Side chains at the interface of a minibinder and a Yoonia barrel domain

A phenylalanine on a target helix sits in the middle of this binding site, with aspartates nearby and a stretch of beta sheet alongside. The target is the transferrin-binding protein B C-lobe/N-lobe beta barrel domain-containing protein from Yoonia, possibly just one domain of it, and its partner is a 64-residue minibinder.

Target sequence: MRNFVTGVAALALLGACATPNPPTVTSRAVDRAFDGALEIANLPIAQVDDLPTGTVTYDGQIGADVEGDQLGSVLADMTMIVGFASNDIKGDVTNINLIDQNGDPDQRFDGTLLISGIESNGNLDAGASGLISGVDGSGRAVESDLNLDLEGTVRNGMRDGDSVYGSVTGEARGDLDLTFDGVFFGNN

Starting binder: GSEALFDKVDVNDPATFDSFWSMARQIAESDELTGEERARNLERLRETYRKYRRKLEELRRRKQ

The predicted pose of the binder on its target:
Amino acid sequence: MRNFVTGVAALALLGACATPNPPTVTSRAVDRAFDGALEIANLPIAQVDDLPTGTVTYDGQIGADVEGDQLGSVLADMTMIVGFASNDIKGDVTNINLIDQNGDPDQRFDGTLLISGIESNGNLDAGASGLISGVDGSGRAVESDLNLDLEGTVRNGMRDGDSVYGSVTGEARGDLDLTFDGVFFGNN
Amino acid sequence: GSEALFDKVDVNDPATFDSFWSMARQIAESDELTGEERARNLERLRETYRKYRRKLEELRRRKQ
Repeated sequence: MRNFVTGVAALALLGACATPNPPTVTSRAVDRAFDGALEIANLPIAQVDDLPTGTVTYDGQIGADVEGDQLGSVLADMTMIVGFASNDIKGDVTNINLIDQNGDPDQRFDGTLLISGIESNGNLDAGASGLISGVDGSGRAVESDLNLDLEGTVRNGMRDGDSVYGSVTGEARGDLDLTFDGVFFGNN
Repeated sequence: GSEALFDKVDVNDPATFDSFWSMARQIAESDELTGEERARNLERLRETYRKYRRKLEELRRRKQ
């Protein structure tokens, strides 16, 4: 008579599953952001005489389509600080939310991108870079190095030079490989 | 020209959603559009996005 122990000892596969941060935007907020981007895109480009003369902080967002190891889009907060006398750009990109292909917010990535660039005659040429981390579809923690190129212009809204708008292109490389294609927009 | 940009939109296809931000960029950056044409294409994009979102909400209701 044979003893046989076939307990699949519950090797609960105890690989630590990471928990994504909950998103910080709603589907309605994504819709409002898109509408806001289109409104700023339609503003007239500021002429040199319209430009501020000091340092201006523009608060807004980045919205971009995402392809690669993830599909959908991202929506993130942007602070862009433009020195019109010093001809420099600095700031950050925070609160980076992944939006799925149904337009539903999925998660907020951890991480902050630092903005650095140059302003010249209302033309904006900057980069945003940093590490981001999140959770993939299998529950695995992932980290990638995100690099975005921002190219745009100062725009006249209710006040001269009070808005910015431009293109965002770039990539994430690491545990997720992604490409980004979209816009940045903001106002003072 | 700009009608080809909208040819890839299918409001019944979830993959369409990952094209809207790039469409906004392409319209805003086009050298081929006048300011009036750009404004019309931005308005068309806004309406297309709203139709897409309404269709998604409809499909979710039906799945209950």

That phenylalanine is target F34. The binder's second helix lies against it and the sheet, while the third follows the target helix toward a loop around target N102. Every structure and outcome here is a computed estimate, and nothing has been measured. Each candidate is compared with the reference, the best design so far, and its edits carry forward only if it takes that place.

Binder E29, in helix 2, hydrogen-bonds to target S167, and Y52, in helix 3, to the backbone of target Q101. Does the E29M and Y52W variant lose affinity?

Result: No, predicted affinity is preserved. M29 rests against target S167 and W52 against target N102, suggesting that neither hydrogen bond is essential.

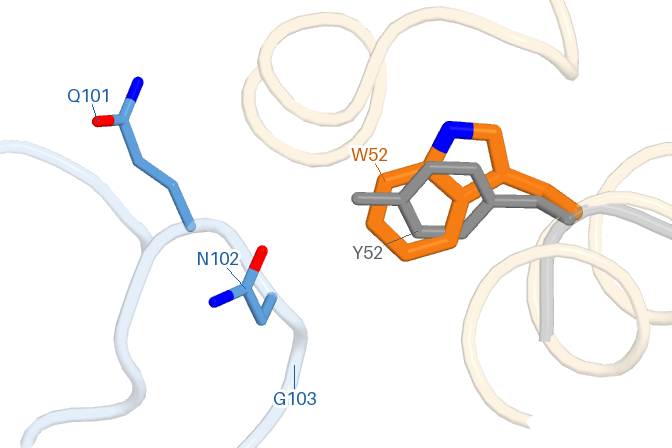
Y52W near target Q101, N102 and G103, with the old side chain gray, the new one orange and target residues blue. Here and below, any dashes link polar atoms that lie close in one sampled model; some don't hold up in repeat predictions, and the text doesn't count them.

Binder loop residue F17 lies against target I99 and G103, and L56, in helix 3, against target N102. Do F17N and L56Q strengthen binding?

Result: No, modelled binding stays about the same. N17 hydrogen-bonds to the target's D100 backbone and touches its Q101, while Q56 has no lasting partner. The polar contact may offset the lost packing.

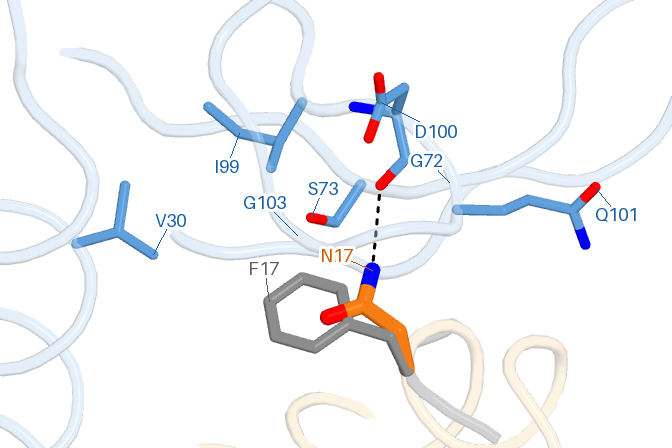
F17N with target I99, D100, Q101 and G103.

In the same binder loop, P14 grazes target Q101 and A15 makes no stable contact. What verdict would you give P14D with A15D?

Result: Neutral; predicted binding is flat. Neither aspartate engages the target, which probably explains why the added charge is tolerated.

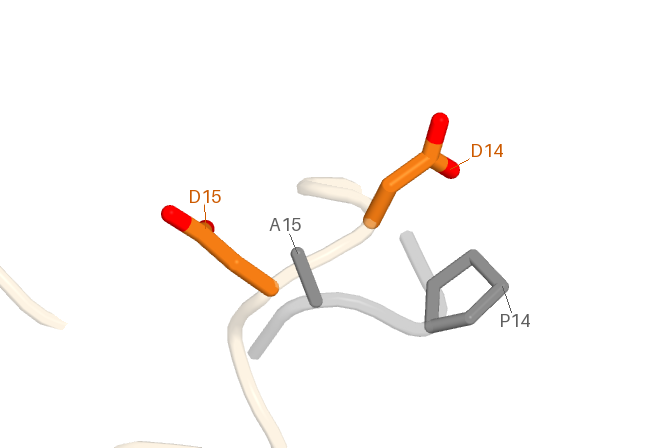
P14D and A15D, with the old binder laid onto the new pose and no target residue close enough to draw.

Binder R25, in helix 2, touches target S167 and forms a salt bridge with target D181. R60, in helix 3, pairs with target D104 and hydrogen-bonds to the target's N102 backbone. Does the R25Y and R60F variant lose affinity?

Result: Yes, predicted affinity is lost. Y25 lies on target G166 and S167, and F60 finds no partner. Removing both salt bridges is a plausible cause, though their separate costs are unknown.

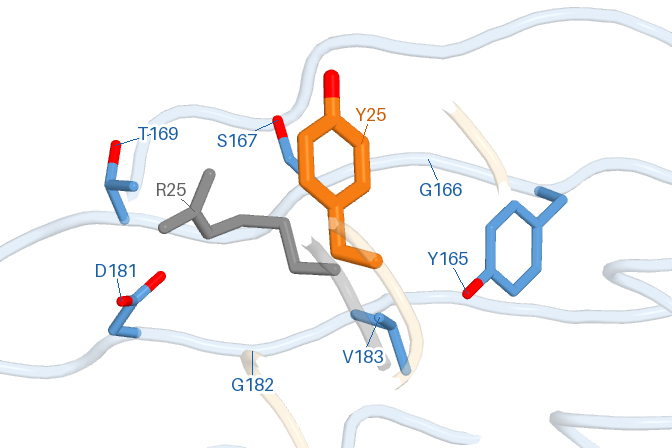
R25Y with target G166, S167 and D181.

Binder Y49, in helix 3, touches target F34 and hydrogen-bonds to target D31, while A15 stays clear of the interface. Do A15H and Y49L strengthen binding?

Result: No, computed binding gets far weaker. H15 gains a hydrogen bond to target Q101, and L49 keeps target F34 but loses D31. Leucine lacks tyrosine's reach and hydroxyl, making it the likelier culprit, although neither edit is tested alone.

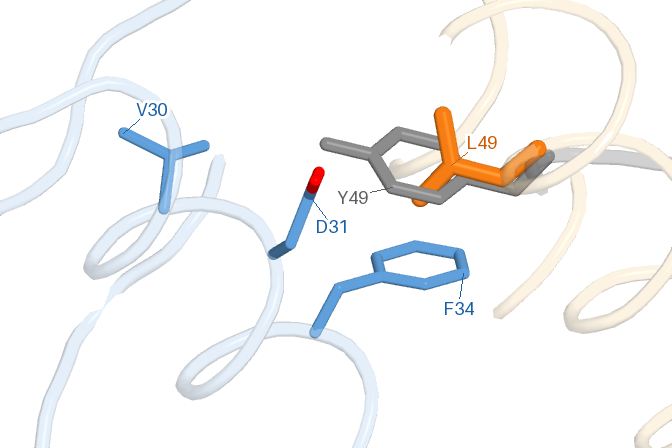
Y49L with target V30, D31 and F34.

Binder S22, in helix 2, hydrogen-bonds to target D65 through both backbone and side chain. L45, in helix 3, nestles against target F34 and L38. How would you judge S22Y with L45A?

Result: Unfavourable; predicted binding drops sharply. Y22 keeps only the backbone bond to target D65, and A45 hardly reaches target F34. The lost hydrogen bond, the thinner hydrophobic packing or both could be responsible.

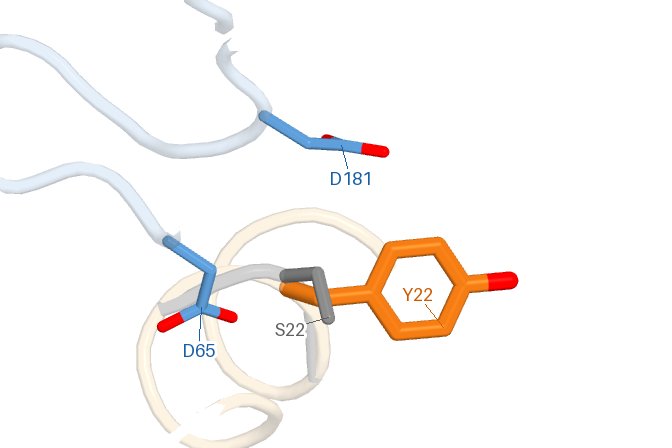
S22Y with target D65 and D181.

Binder R50, in helix 3, forms a salt bridge with target D35, and P14 skims target Q101. Do P14S and R50N cost affinity?

Result: No, modelled affinity holds. Neither new residue keeps contact with the target, so this salt bridge appears dispensable.

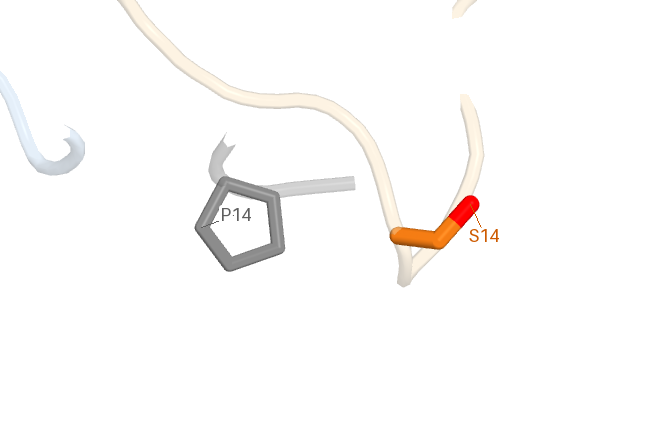
P14S, with the old binder overlaid on the new pose and no target residue near enough to show.

In binder helix 2, F20 touches target F34 and makes a backbone hydrogen bond to target D65, while A28 rests on target Y165. Do F20P and A28G strengthen binding?

Result: Yes, predicted binding strengthens, and this candidate becomes the reference. P20 still touches target F34 but loses the backbone bond, and the G28 backbone bonds to target R155. Binder S22 switches its side-chain bond to target D181, and binder A24 gains a backbone bond to target Y165. Together, the smaller residues may let the helix settle differently on the sheet.

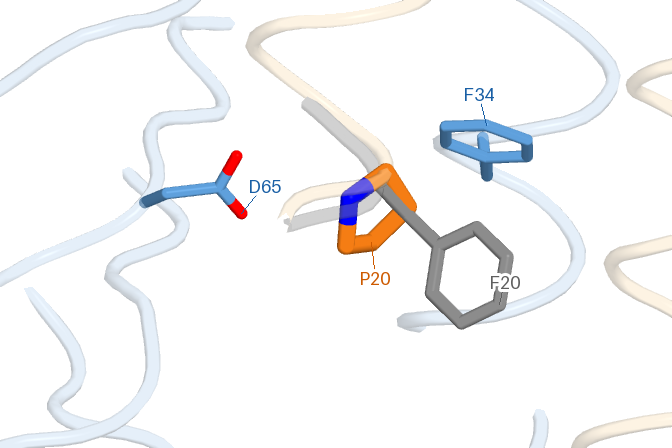
F20P with target F34 and D65.

Binder P20 now sits on target F34, with G28 bonded to target R155. What is your verdict on P20I with G28W?

Result: Unfavourable; computed binding falls a long way. I20 regains the backbone bond to target D65, while W28 spreads over the sheet around target Y165 and loses the bond to R155. Binder W21 also loses target A33 and L75, hinting that the added bulk displaces the helix.

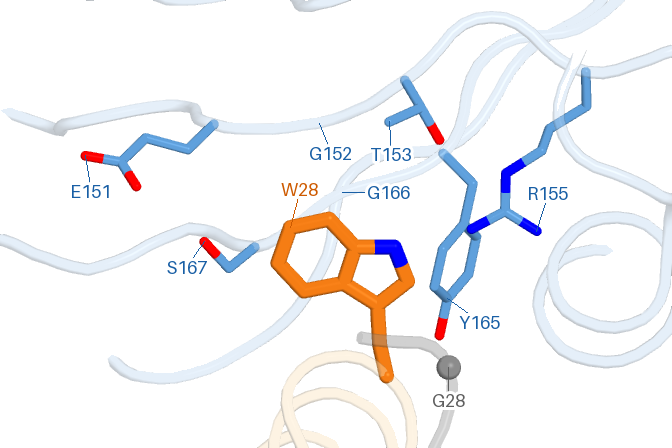
G28W with target G152, R155, Y165, G166 and S167.

In binder helix 3, L42 touches target A41 and N42, while R53 pairs with target D31 and bonds to the target's G103 backbone. Does the L42M and R53Y variant lose affinity?

Result: Yes, the predicted loss is large. M42 keeps the same partners, but Y53 turns to target S27. The missing salt bridge is the likeliest explanation, though the methionine could contribute.

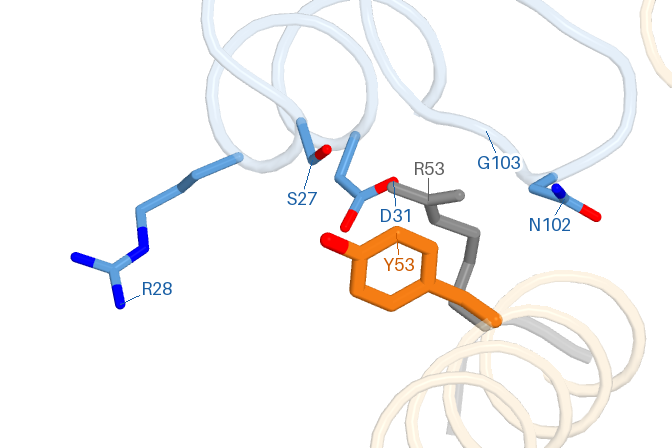
R53Y with target S27, D31 and G103.

In the reference, binder E29 forms a salt bridge with target R155, as R60 does with target D104. Do E29D and R60H tighten binding?

Result: No, binding is expected to stay about level. Both shorter side chains only brush the target, so these bridges seem to add little.

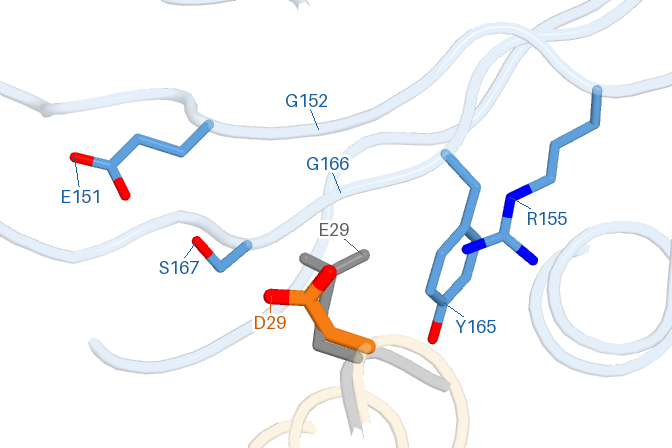
E29D with target E151, R155, Y165 and S167.

Binder S2, in helix 1, and N41, in helix 3, have no regular contact with the target. What verdict would you give S2L with N41L?

Result: Favourable; predicted binding goes up, and both edits join the reference. Neither leucine engages the target, so the contacts do not explain the gain. Leucine favours helices and might steady the binder's fold.

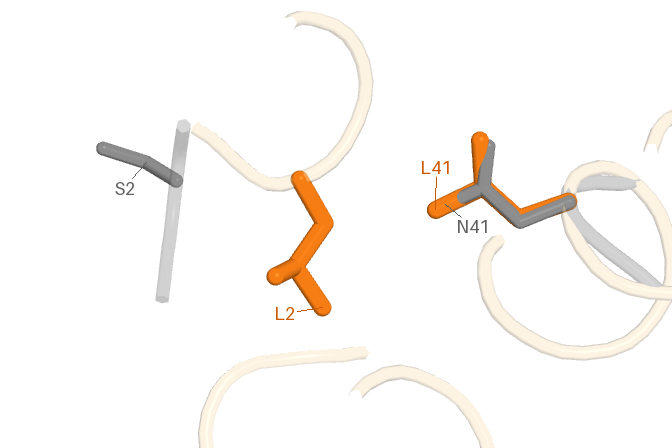
S2L and N41L, with the old binder laid onto the new pose and no target residue within drawing range.

Binder L56 leans on target N102, while R60 bonds to that residue's backbone and pairs with target D104. Does the L56T and R60K variant lose affinity?

Result: No, computed affinity is preserved. Both new residues touch target N102 and lysine keeps the salt bridge, so they appear to be adequate stand-ins.

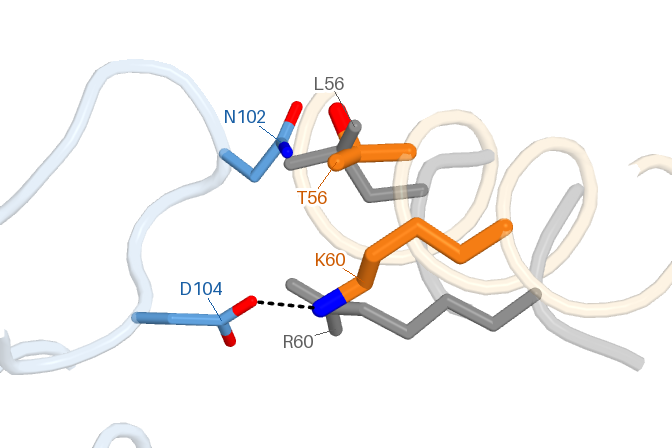
R60K and L56T with target N102 and D104.

Binder loop residue D18 grazes target D65, and A24, in helix 2, makes a backbone bond to target Y165. Do D18A and A24L strengthen binding?

Result: No, modelled binding gets weaker. A18 still grazes target D65, and L24 adds contacts with target F34, A37, L38 and V183. However, binder G28 and E29 both lose their links to target R155. The leucine may wedge the helix away from the sheet, though D18A could also matter.

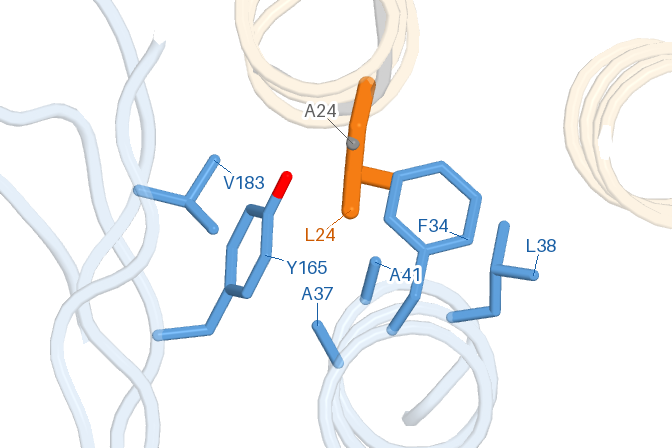
A24L with target F34, A37, L38, Y165 and V183.

Binder E29 pairs with target R155 and lies on target Y165 and G166, while L56 touches target N102. How would you rate E29L with L56M?

Result: Neutral; predicted binding is flat. L29 covers target Y165, G166 and S167, and M56 stays on target N102. Packing apparently serves as well as charge at position 29.

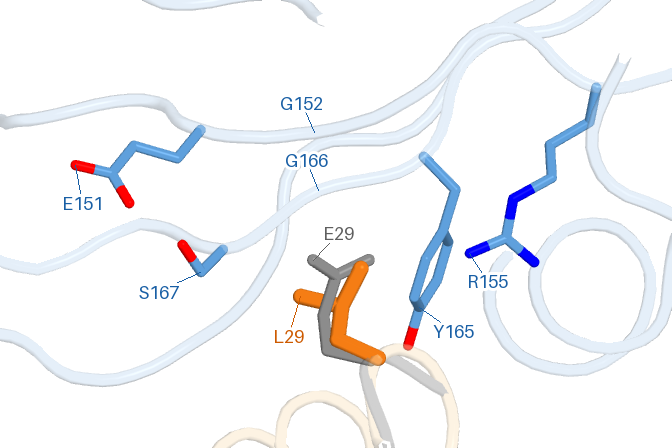
E29L with target R155, Y165, G166 and S167.

Binder E29 still has those contacts, and Y52 now only skims target Q101 and G103. Does the E29T and Y52V variant lose affinity?

Result: No, it gains predicted affinity and becomes the reference. T29 stays on target Y165 and G166 without the salt bridge, V52 is clear of the target, and binder A24 now reaches target F34. Smaller side chains may allow a closer fit, but neither edit can be credited alone.

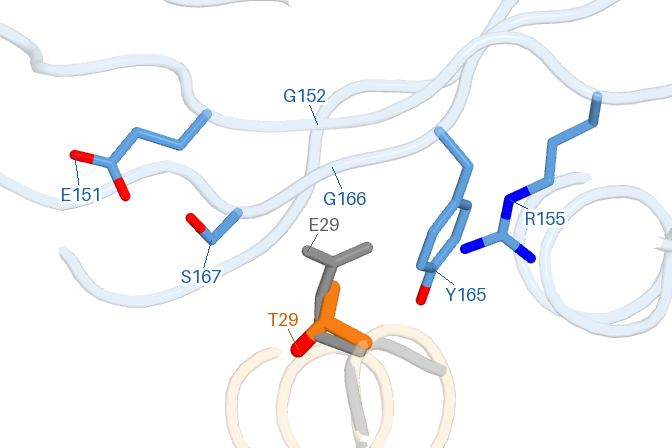
E29T with target R155, Y165 and G166.

This candidate is the best overall, carrying S2L, F20P, A28G, E29T, N41L and Y52V. It is predicted to bind far better than the start, and its interface is modelled with confidence.

Final binder: GLEALFDKVDVNDPATFDSPWSMARQIGTSDELTGEERARLLERLRETYRKVRRKLEELRRRKQ

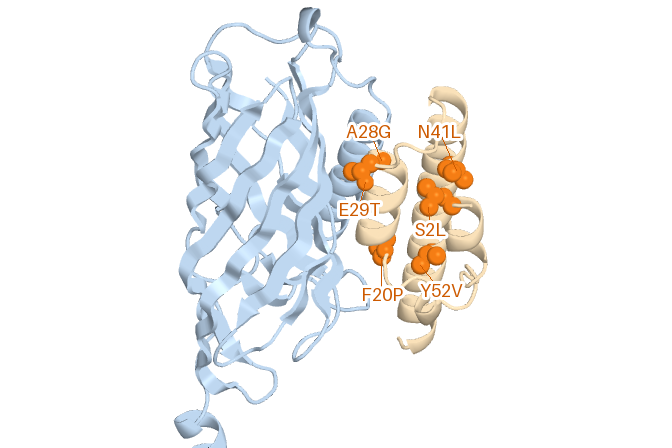
The whole final complex, with the target pale blue, the binder pale orange and side chains that differ from the start as orange spheres.

For this target, the predictions favour hydrophobic packing around its F34, bordered by polar partners for its aspartates. Because the edits come in pairs, each position's role is an inference. In binder helix 2, W21 is never varied but spans target F34 and the sheet. The preferred neighbours are a small hydrogen-bonding serine at 22 and an arginine at 25 for target D181, with compact residues at 20, 24 and 28. In binder helix 3, they favour leucine at 45 for target F34 and L38, and tyrosine at 49 with arginine at 53 for target D31.

Binder positions 14, 17, 29, 50, 52 and 56 look tolerant, and 60 accepts lysine or histidine. The predictions argue against adding bulk where helix 2 meets the sheet, trimming binder L45, or giving up the side chains that hold target D31 and D181, even when the replacement makes new contacts of its own.